The binder covers a mostly helical surface of a SWIM-type domain-containing protein from Physalacriaceae. Leucines and isoleucines form a hydrophobic patch there, with aspartates among its neighbors and a short loop alongside.

The target sequence is: MPLSILQLADAIIDSVEPTGVTDDALHRLQAVFPDSLILAALDIIDRENVIKYETISGHVHYEVAGSTGTHTVNIGLSLGPASSFCSCPAYIYSVLLYKTHLMCKHVLAVRLAERIRVCNRRAMGQEELAVTLQHRYTNVS

The binder is an antibody Fv, which starts as: VH: QVQLVQSGAEVKKPGSSVKVSCKASGYGFGFYAYSWVRQAPGQGLEWIGGIRLYSGRINYNAKFQGRVTITVDKSTTTAYMELSSLRSEDTAVYFCARGGIVRYTNVLSVWGQGTTVTVSS VL: DIQMTQSPSSLSASVGDRVTITCKASQSISSFLAWYQQKPGKAPKFLIYAASYRASGVPDRFSGSGSGTDFTLTISSLQPEDFATYFCQQYYSSSLTFGQGTKLEIK

Structure prediction before any mutation:
């Protein structure tokens, strides 16, 4: 059975070891992603802009801070056809609608940061979760 | 298979400057971090500064801030370190080293052969 | 800056001995710690990353452990080629710092 290009991209990302993006891993990433996307994702990670929120119950979501606001990223939440989501325009237009990209820089940054275990982790209590949900409902752009 | 080849030894007068080069071979030059580390005779390792090419950020050890400049030439895959206002205590072996691809993987896995800089009047 | 303090500064040991070198960080660095071996006149050689993972080609008699502020390098059965100076280095911060080194000498 042939792998789709997205299945191949997922496998390549999942092969990244916690020690970081090795030369071999970098070569494999370059086979499926443009250099500009890889560099943009690495820049997001270097700036510590990948924030992992965990609740006491173990629910996880990510926020990626950007110049114009924060983007919400979810990965690995569904057994359905969409395994990741980002609230950014590039995800909606380039990934979902026009299908010119396998994923946006925000999703790639989150995926890579998880593999190498460098997310900026924050615990989320019930009050913090309520504030976060409130911001999501009021920050529809 | 990545190699870092540094420029040759230098003898300098106090007050002058030295610029050491570090030519990288192999793939992915623009994806890595590069650090400069020195070792005075009989002493330990001292980090001078580094550049993270994947983000373009440069950091210097505060001890050298104002006297050191780190630059790169991507077309020749070469990093440079220039140290100005040299003093006798700057006599050391200067190493370049390649760090990781992202900040938290910045272990210095590949080292240049070292460049001896001697500052004497 | 994150200060790294090694102990001991030097030690003497015989071939076959078990040797332990410690490294303490002035603040938590999680597991972002590396160990290097340096022989006189040579560049440092990368040994351990992420506190406990051996670099390619490093003998399994070398092991690292620790997280947070306290780290150790252990050589389980010392060999003649292991007499060298050992450095720890944190890479949690973008400003890298080394321990002062531990010189391991033959007794």
């Amino acid at each position: 059975m042939p792998l789709s290009i997205l299945q191949l991209a997922d496998a390549i990302i999942d092969s990244v070891e916690p020690t970081g993006v090795t030369d071999d891993a970098l070569h494999r990433l370059q086979a499926v992603f443009p250099d500009s996307l890889i560099l943009a994702a690495l820049d997001i990670i270097d700036r510590e802009n990948v924030i992992k929120y965990e609740t006491i119950s173990g629910h996880v979501h990510y926020e990626v801070a950007g110049s114009t606001g924060t983007h919400t990223v979810n990965i690995g939440l569904s057994l359905g056809p969409a395994s990741s989501f980002c609230s950014c325009p590039a995800y909606i237009y380039s990934v979902l609608l026009y299908k010119t990209h396998l994923m946006c820089k925000h999703v790639l940054a989150v995926r890579l940061a998880e593999r190498i275990r460098v997310c900026n982790r924050r615990a989320m209590g019930q009050e913090e979760l309520a504030v976060t949900l409130q911001h999501r409902y009021t920050n529809v752009s | 298979q990545v190699q870092l080849v540094q420029s040759g030894a230098e003898v300098k007068k106090p007050g002058s400057s030295v610029k050491v080069s570090c030519k990288a071979s192999g793939y992915g030059f623009g994806f890595y971090a590069y650090s400069w580390v020195r070792q005075a005779p009989g002493q330990g390792l001292e980090w001078i500064g580094g550049i993270r090419l994947y983000s373009g950020r440069i950091n210097y050890n505060a001890k050298f801030q104002g006297r050191v400049t780190i630059t790169v030439d991507k077309s020749t895959t070469t990093a440079y370190m220039e140290l100005s206002s040299l003093r006798s205590e700057d006599t050391a072996v200067y190493f370049c080293a390649r760090g990781g691809i992202v900040r938290y993987t910045n272990v210095l896995s590949v080292w240049g052969q070292g460049t001896t800089v001697t500052v004497s009047s | 800056d994150i200060q790294m303090t090694q102990s001991p500064s030097s030690l003497s040991a015989s071939v076959g001995d078990r040797v332990t070198i410690t490294c303490k960080a002035s603040q938590s660095i999680s597991s972002f710690l590396a160990w290097y071996q340096q022989k006189p006149g040579k560049a440092p050689k990368f040994l351990i990353y992420a506190a406990s993972y051996r670099a390619s080609g490093v003998p399994d008699r070398f092991s690292g452990s620790g997280s947070g502020t306290d780290f150790t390098l252990t050589i389980s059965s010392l060999q003649p080629e292991d007499f060298a100076t050992y450095f720890c280095q944190q890479y949690y911060s973008s400003s890298l710092t080394f321990g002062q080194g531990t010189k391991l000498e033959i007794k």

All structures and binding effects described here are computed predictions, not laboratory measurements. Binder residues are marked VH or VL, and unmarked residues belong to the target. Numbering runs sequentially along each chain rather than following an antibody scheme.

The first design makes the substitution VH F31L in CDR-H1, where the phenylalanine lies against the target's Leu26, Gln30, Asp35, Ile38 and Leu39. It is predicted to weaken binding relative to the start. The variant cannot be placed confidently on the target, perhaps because leucine is too small to span the patch that the ring covers.

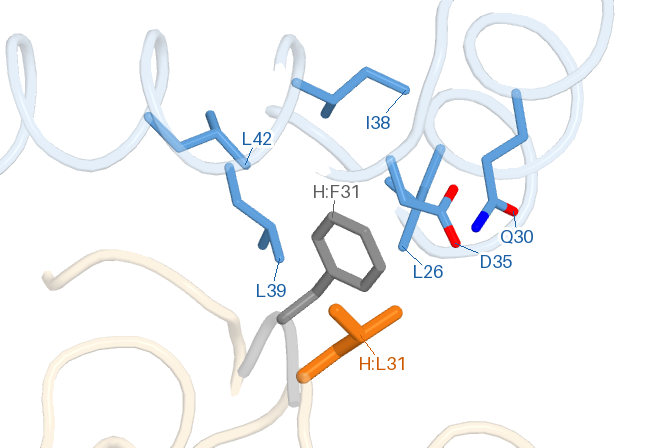
VH F31L near Leu26, Ile38 and Leu39, with the old side chain gray, the new one orange and target residues blue. Throughout, dashed lines are the polar contacts of just the one model drawn; the description keeps to bonds found in a majority of the models.

The next design pairs VH G30D in CDR-H1 with VH T105A in CDR-H3. The glycine only grazes Leu39, while the threonine rests on Gly20. The modelled interaction gets much stronger, making this the best design so far, and both substitutions are carried forward.

VH Asp30 now leans on Leu39, and VH Ala105 has no lasting contact. CDR-H2 gains hydrogen bonds to Asp46 and Arg47, while CDR-H3 gives up its links to Glu48. The binder seems to settle differently on the surface, though either substitution could be responsible.

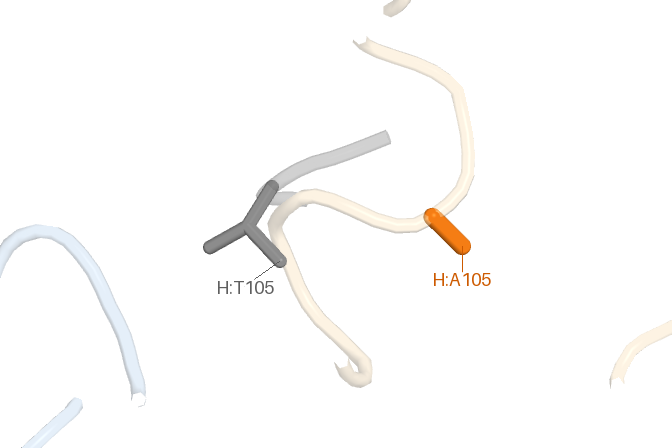
VH T105A, with the old binder laid onto the new pose and no target residue near enough to draw.

VH R52N and VH Y104F come next. The CDR-H2 arginine forms a salt bridge with Asp46, and the CDR-H3 tyrosine lies over Thr19 and Gly20, hydrogen bonding to the former. The pair is computed to be strongly unfavorable. VH Asn52 offers Asp46 only a neutral hydrogen bond, and VH Phe104 keeps the packing but loses the bonds to Thr19. Both polar losses plausibly contribute.

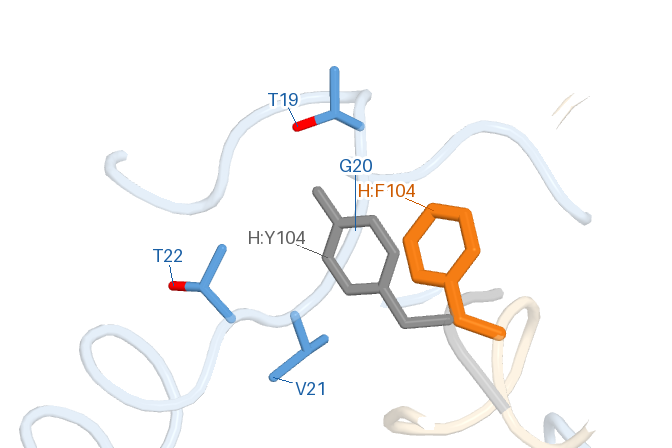
VH Y104F beside target Thr19, Gly20, Val21 and Thr22.

Another design combines VH S55E with VH R98S. In CDR-H2, the serine sits against Asp43 and hydrogen bonds to Asp46 and, through its backbone, Arg47. The arginine, in CDR-H3, makes a salt bridge with Asp23. Predicted binding falls sharply, and no reliable bound arrangement emerges. Charge is a likely cause, since the design puts an acid beside two aspartates and takes a positive partner away from another.

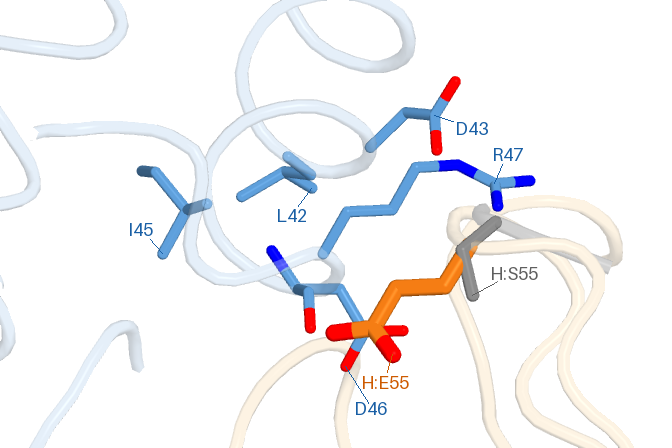
VH S55E near target Asp43, Asp46 and Arg47, with the variant laid onto the earlier design's pose.

VH S55N changes the same serine, this time alongside VH I101V, which shortens a CDR-H3 side chain touching Val21, Leu26 and Leu42. The predicted effect is strongly negative. Although VH Asn55 hydrogen bonds to Asp43 and Asp46, VH Val101 no longer reaches Leu26, and VH Arg57 loses its bond to the Asp46 backbone. New hydrogen bonds apparently do not make up for a poorer fit.

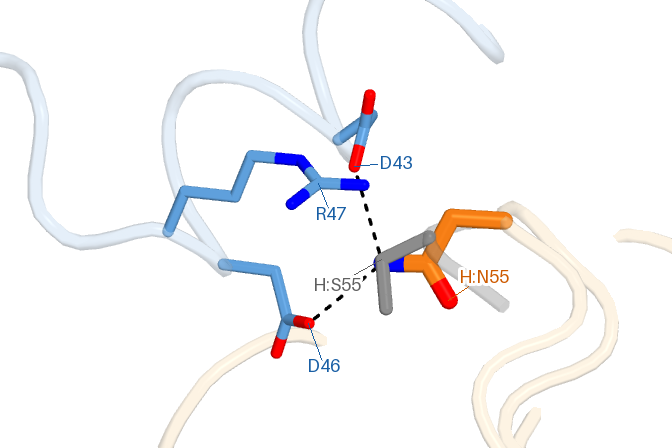
VH S55N with target Asp43, Asp46 and Arg47.

VH S55R puts a positive charge in place of the serine by Asp46, while VH R103S replaces a CDR-H3 arginine that hydrogen bonds to the backbone of Pro18 and Ile116. Together they are predicted to weaken binding. VH Arg55 forms a salt bridge with Asp46, but VH Arg57 loses its own, and the new charge lies close to Arg47. VH Ser103 hardly reaches the target. Lost backbone bonds and charge repulsion may both count against this design.

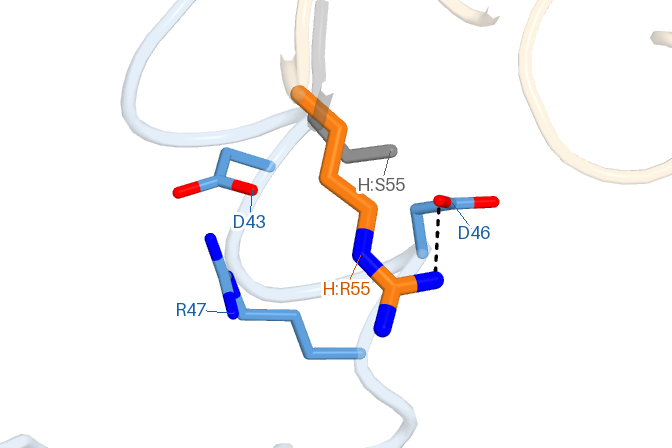
VH S55R among target Asp43, Asp46 and Arg47.

Two tyrosines become small polar residues in VH Y27S and VH Y54N. The first, in CDR-H1, touches and hydrogen bonds to His27, and the second, in CDR-H2, lies against Leu42 and Asp46. The modelled interaction gets weaker. VH Ser27 makes no consistent contact, and VH Asn54 trades ring packing for a hydrogen bond to the Leu42 backbone. The loss of aromatic surface is the probable cost.

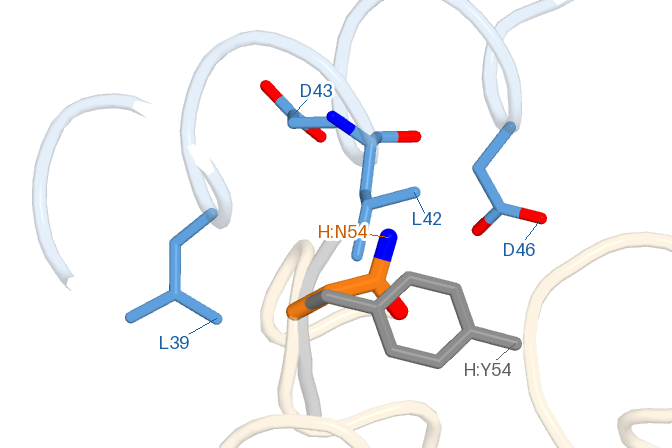
VH Y54N near target Leu39, Leu42, Asp43 and Asp46.

VH Y54F removes only the hydroxyl from the ring on Leu42 and Asp46. It comes with VL Y53T, at a CDR-L2 tyrosine that just brushes Thr19. This combination is computed to be favorable, and both substitutions join the best design so far. VH Phe54 keeps the same neighbors, and VL Thr53 has no regular partner. A less polar ring may suit Leu42, but the contacts do not reveal which substitution helps.

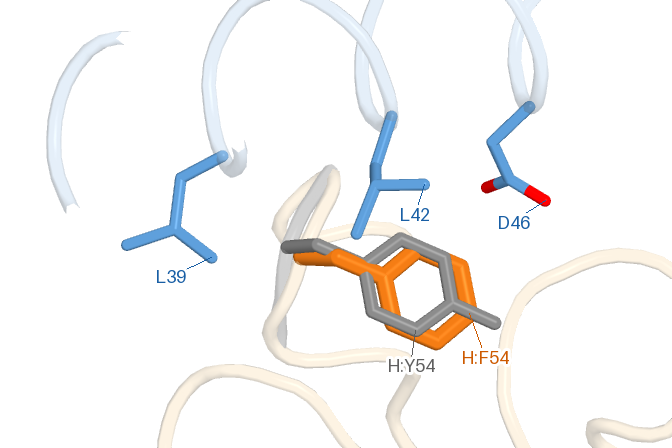
VH Y54F alongside target Leu39, Leu42 and Asp46.

Back in CDR-H1, VH Y27F alters the tyrosine bonded to His27, and VH Y32L replaces one that hydrogen bonds to Asp23 and presses against it and Leu26. The result is much weaker predicted binding. VH Phe27 spreads over Asp23, Leu26 and His27, but VH Leu32 makes only glancing contact, and neither tyrosine's hydrogen bond survives. CDR-H3 also loses some packing against Leu26 and Leu42, suggesting that the disturbance spreads beyond one loop.

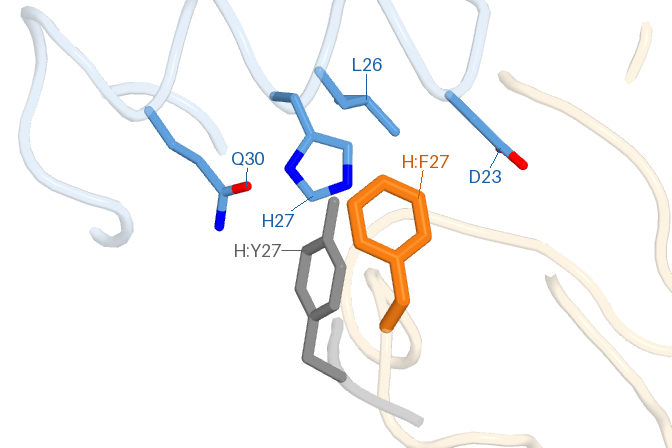
VH Y27F with target Asp23, Leu26, His27 and Gln30.

VH R103W exchanges the arginine bonded to the Pro18 and Ile116 backbone for tryptophan, and VL Y92Q changes a CDR-L3 residue with no persistent target contact. Their predicted effect is negative. VH Trp103 rests on Val118 without making those bonds, while VL Gln92 stays out of the interface. The arginine is the likelier loss, although an indirect effect from VL remains possible.

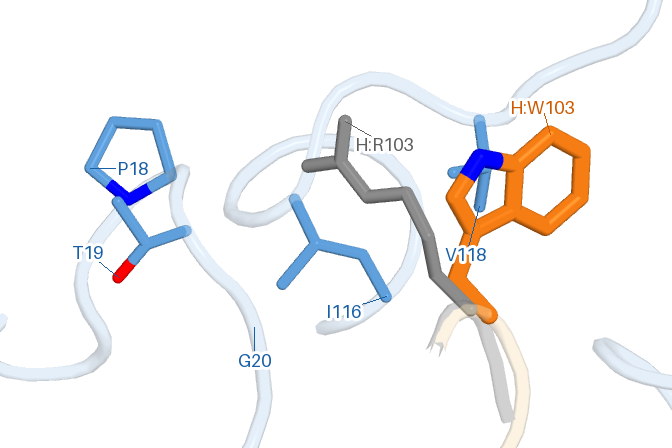
VH R103W near target Pro18, Thr19, Ile116 and Val118.

VH R52K and VH R98N alter the arginines paired with Asp46 and Asp23, respectively. The modelled interaction becomes far weaker. VH Lys52 preserves its salt bridge, but VH Asn98 lets go of Asp23, and VH Tyr32 loses its packing there and at Leu26. Both designs that remove VH Arg98 fare badly, which hints that it supports this part of the interface, though neither changes it alone.

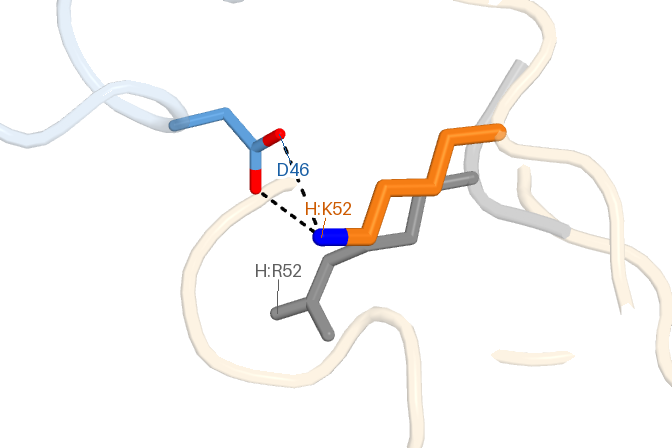
VH R52K beside target Asp46.

In the next design, VH Y32D replaces the tyrosine on Asp23 and Leu26, and VH F54L replaces the ring on Leu42 and Asp46. These substitutions are computed to be highly unfavorable, leaving the binder's position uncertain. An aspartate would be expected to repel Asp23, and losing both rings probably removes useful packing.

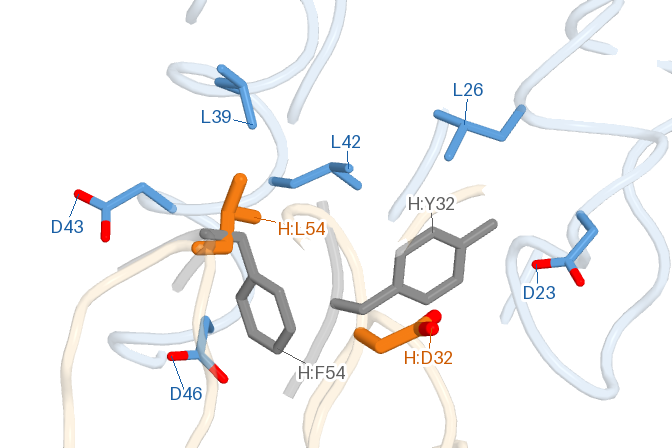
VH F54L and VH Y32D, with target residues including Asp23, Leu26, Leu42 and Asp46.

VH D30V and VH F31V place two valines side by side. The aspartate touches Leu39, and the phenylalanine now spans Leu26, Asp35, Ile38, Leu39 and Leu42. The pair is predicted to weaken binding greatly, and there is no trustworthy complex to inspect. As with VH F31L, a smaller side chain probably leaves the hydrophobic patch poorly covered, though VH Val30 may add to the cost.

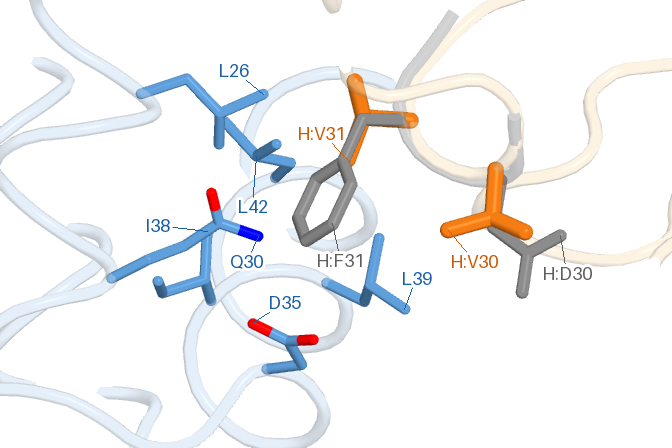
VH F31V and VH D30V near target Leu26, Ile38, Leu39 and Leu42.

VH R52K returns at the Asp46 salt bridge, now with VH F54Y, which restores the hydroxyl to the ring against Leu42 and Asp46. Here the predicted effect is negative. The salt bridge and ring contacts both persist, and only the packing of VH Ser55 against Asp46 disappears. The contacts explain little, but the outcome fits a preference for phenylalanine over tyrosine.

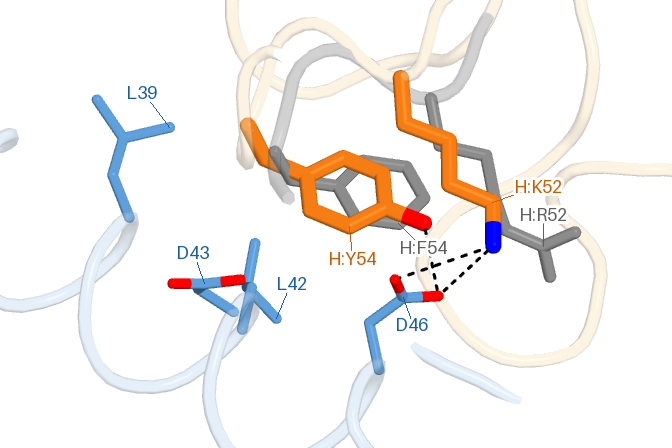
VH F54Y and VH R52K with target Leu39, Leu42, Asp43 and Asp46.

VH F54H changes that phenylalanine on Leu42 and Asp46 and nothing else. The substitution is computed to be unfavorable. Histidine touches the same residues, so the difference may lie in how well a smaller, more polar ring matches the leucine.

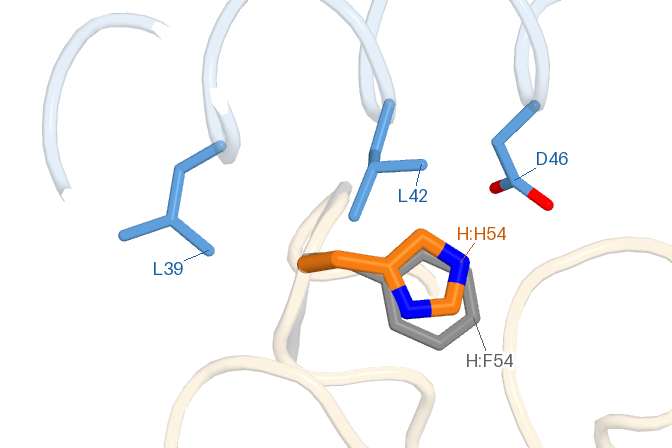
VH F54H next to target Leu39, Leu42 and Asp46.

VH F54K swaps the same ring for a flexible, positively charged side chain near Asp46. Modelled binding gets much weaker, with no dependable placement of the binder. Even with an acid nearby, this position seems to need a flat hydrophobic group more than a complementary charge.

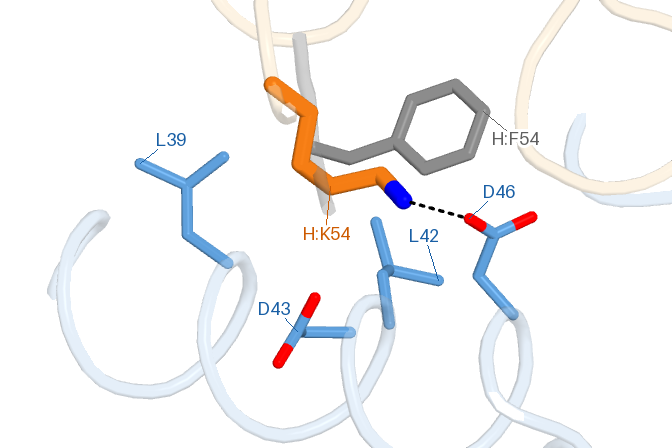
VH F54K near target Leu39, Leu42, Asp43 and Asp46.

VH Y104N shrinks the CDR-H3 tyrosine that covers Thr19 and Gly20 and hydrogen bonds to the Thr19 backbone. It is predicted to strengthen binding and is kept. VH Asn104 retains the backbone bond without the ring packing, while VH Val102 gains contact with Asp46, and VH Arg103 with Thr19 and Val118. A compact polar residue may let its neighbors settle closer.

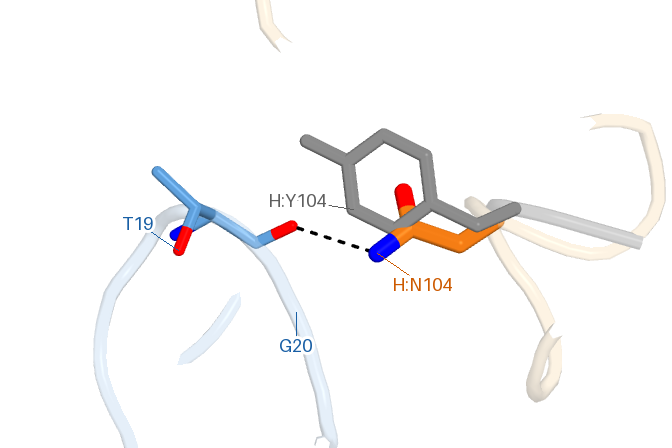
VH Y104N beside target Thr19 and Gly20.

This last design is the best overall. It carries VH G30D, Y54F, Y104N and T105A together with VL Y53T, has a confidently modelled interface, and is predicted to bind much more strongly than the start.

Its sequence is: VH: QVQLVQSGAEVKKPGSSVKVSCKASGYGFDFYAYSWVRQAPGQGLEWIGGIRLFSGRINYNAKFQGRVTITVDKSTTTAYMELSSLRSEDTAVYFCARGGIVRNANVLSVWGQGTTVTVSS VL: DIQMTQSPSSLSASVGDRVTITCKASQSISSFLAWYQQKPGKAPKFLIYAASTRASGVPDRFSGSGSGTDFTLTISSLQPEDFATYFCQQYYSSSLTFGQGTKLEIK

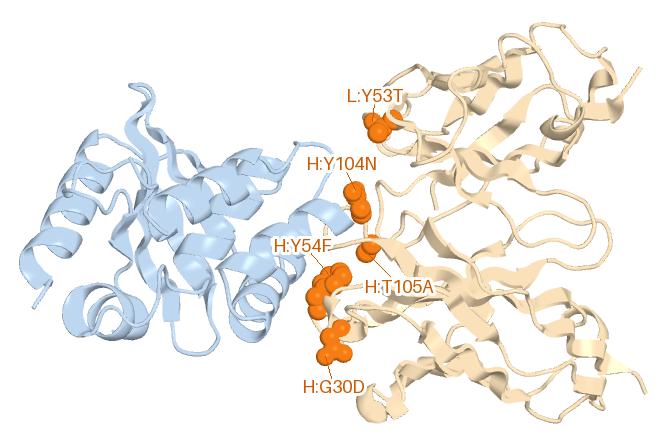
The whole final complex, with the target pale blue, the binder pale orange and the side chains that differ from the start as orange spheres.

Against this target, the predictions favor hydrophobic cover for the helical patch, supplied by VH. That means phenylalanine at VH 31 over Leu26, Ile38 and Leu39, another at VH 54 against Leu42, and VH Ile101 and VH Val102 packed alongside. The two phenylalanines have the clearest support, since each is replaced on its own.

Around the patch, the favored designs give the target's polar groups specific partners, although this evidence comes mostly from paired substitutions. VH Tyr32 and VH Arg98 meet Asp23, VH Tyr27 lies by His27 and Gln30, and VH Arg52, VH Ser55 and VH Arg57 surround Asp46. The backbone near Thr19 takes hydrogen bonds from VH Arg103 and from VH 104, where asparagine is preferred to tyrosine. VL adds little direct contact beyond VL Tyr49 on Thr19.

The predictions argue against shrinking VH Phe31, making VH Phe54 polar or charged, enlarging VH Ser55, removing the interface arginines, or placing acids beside Asp23 and Asp46.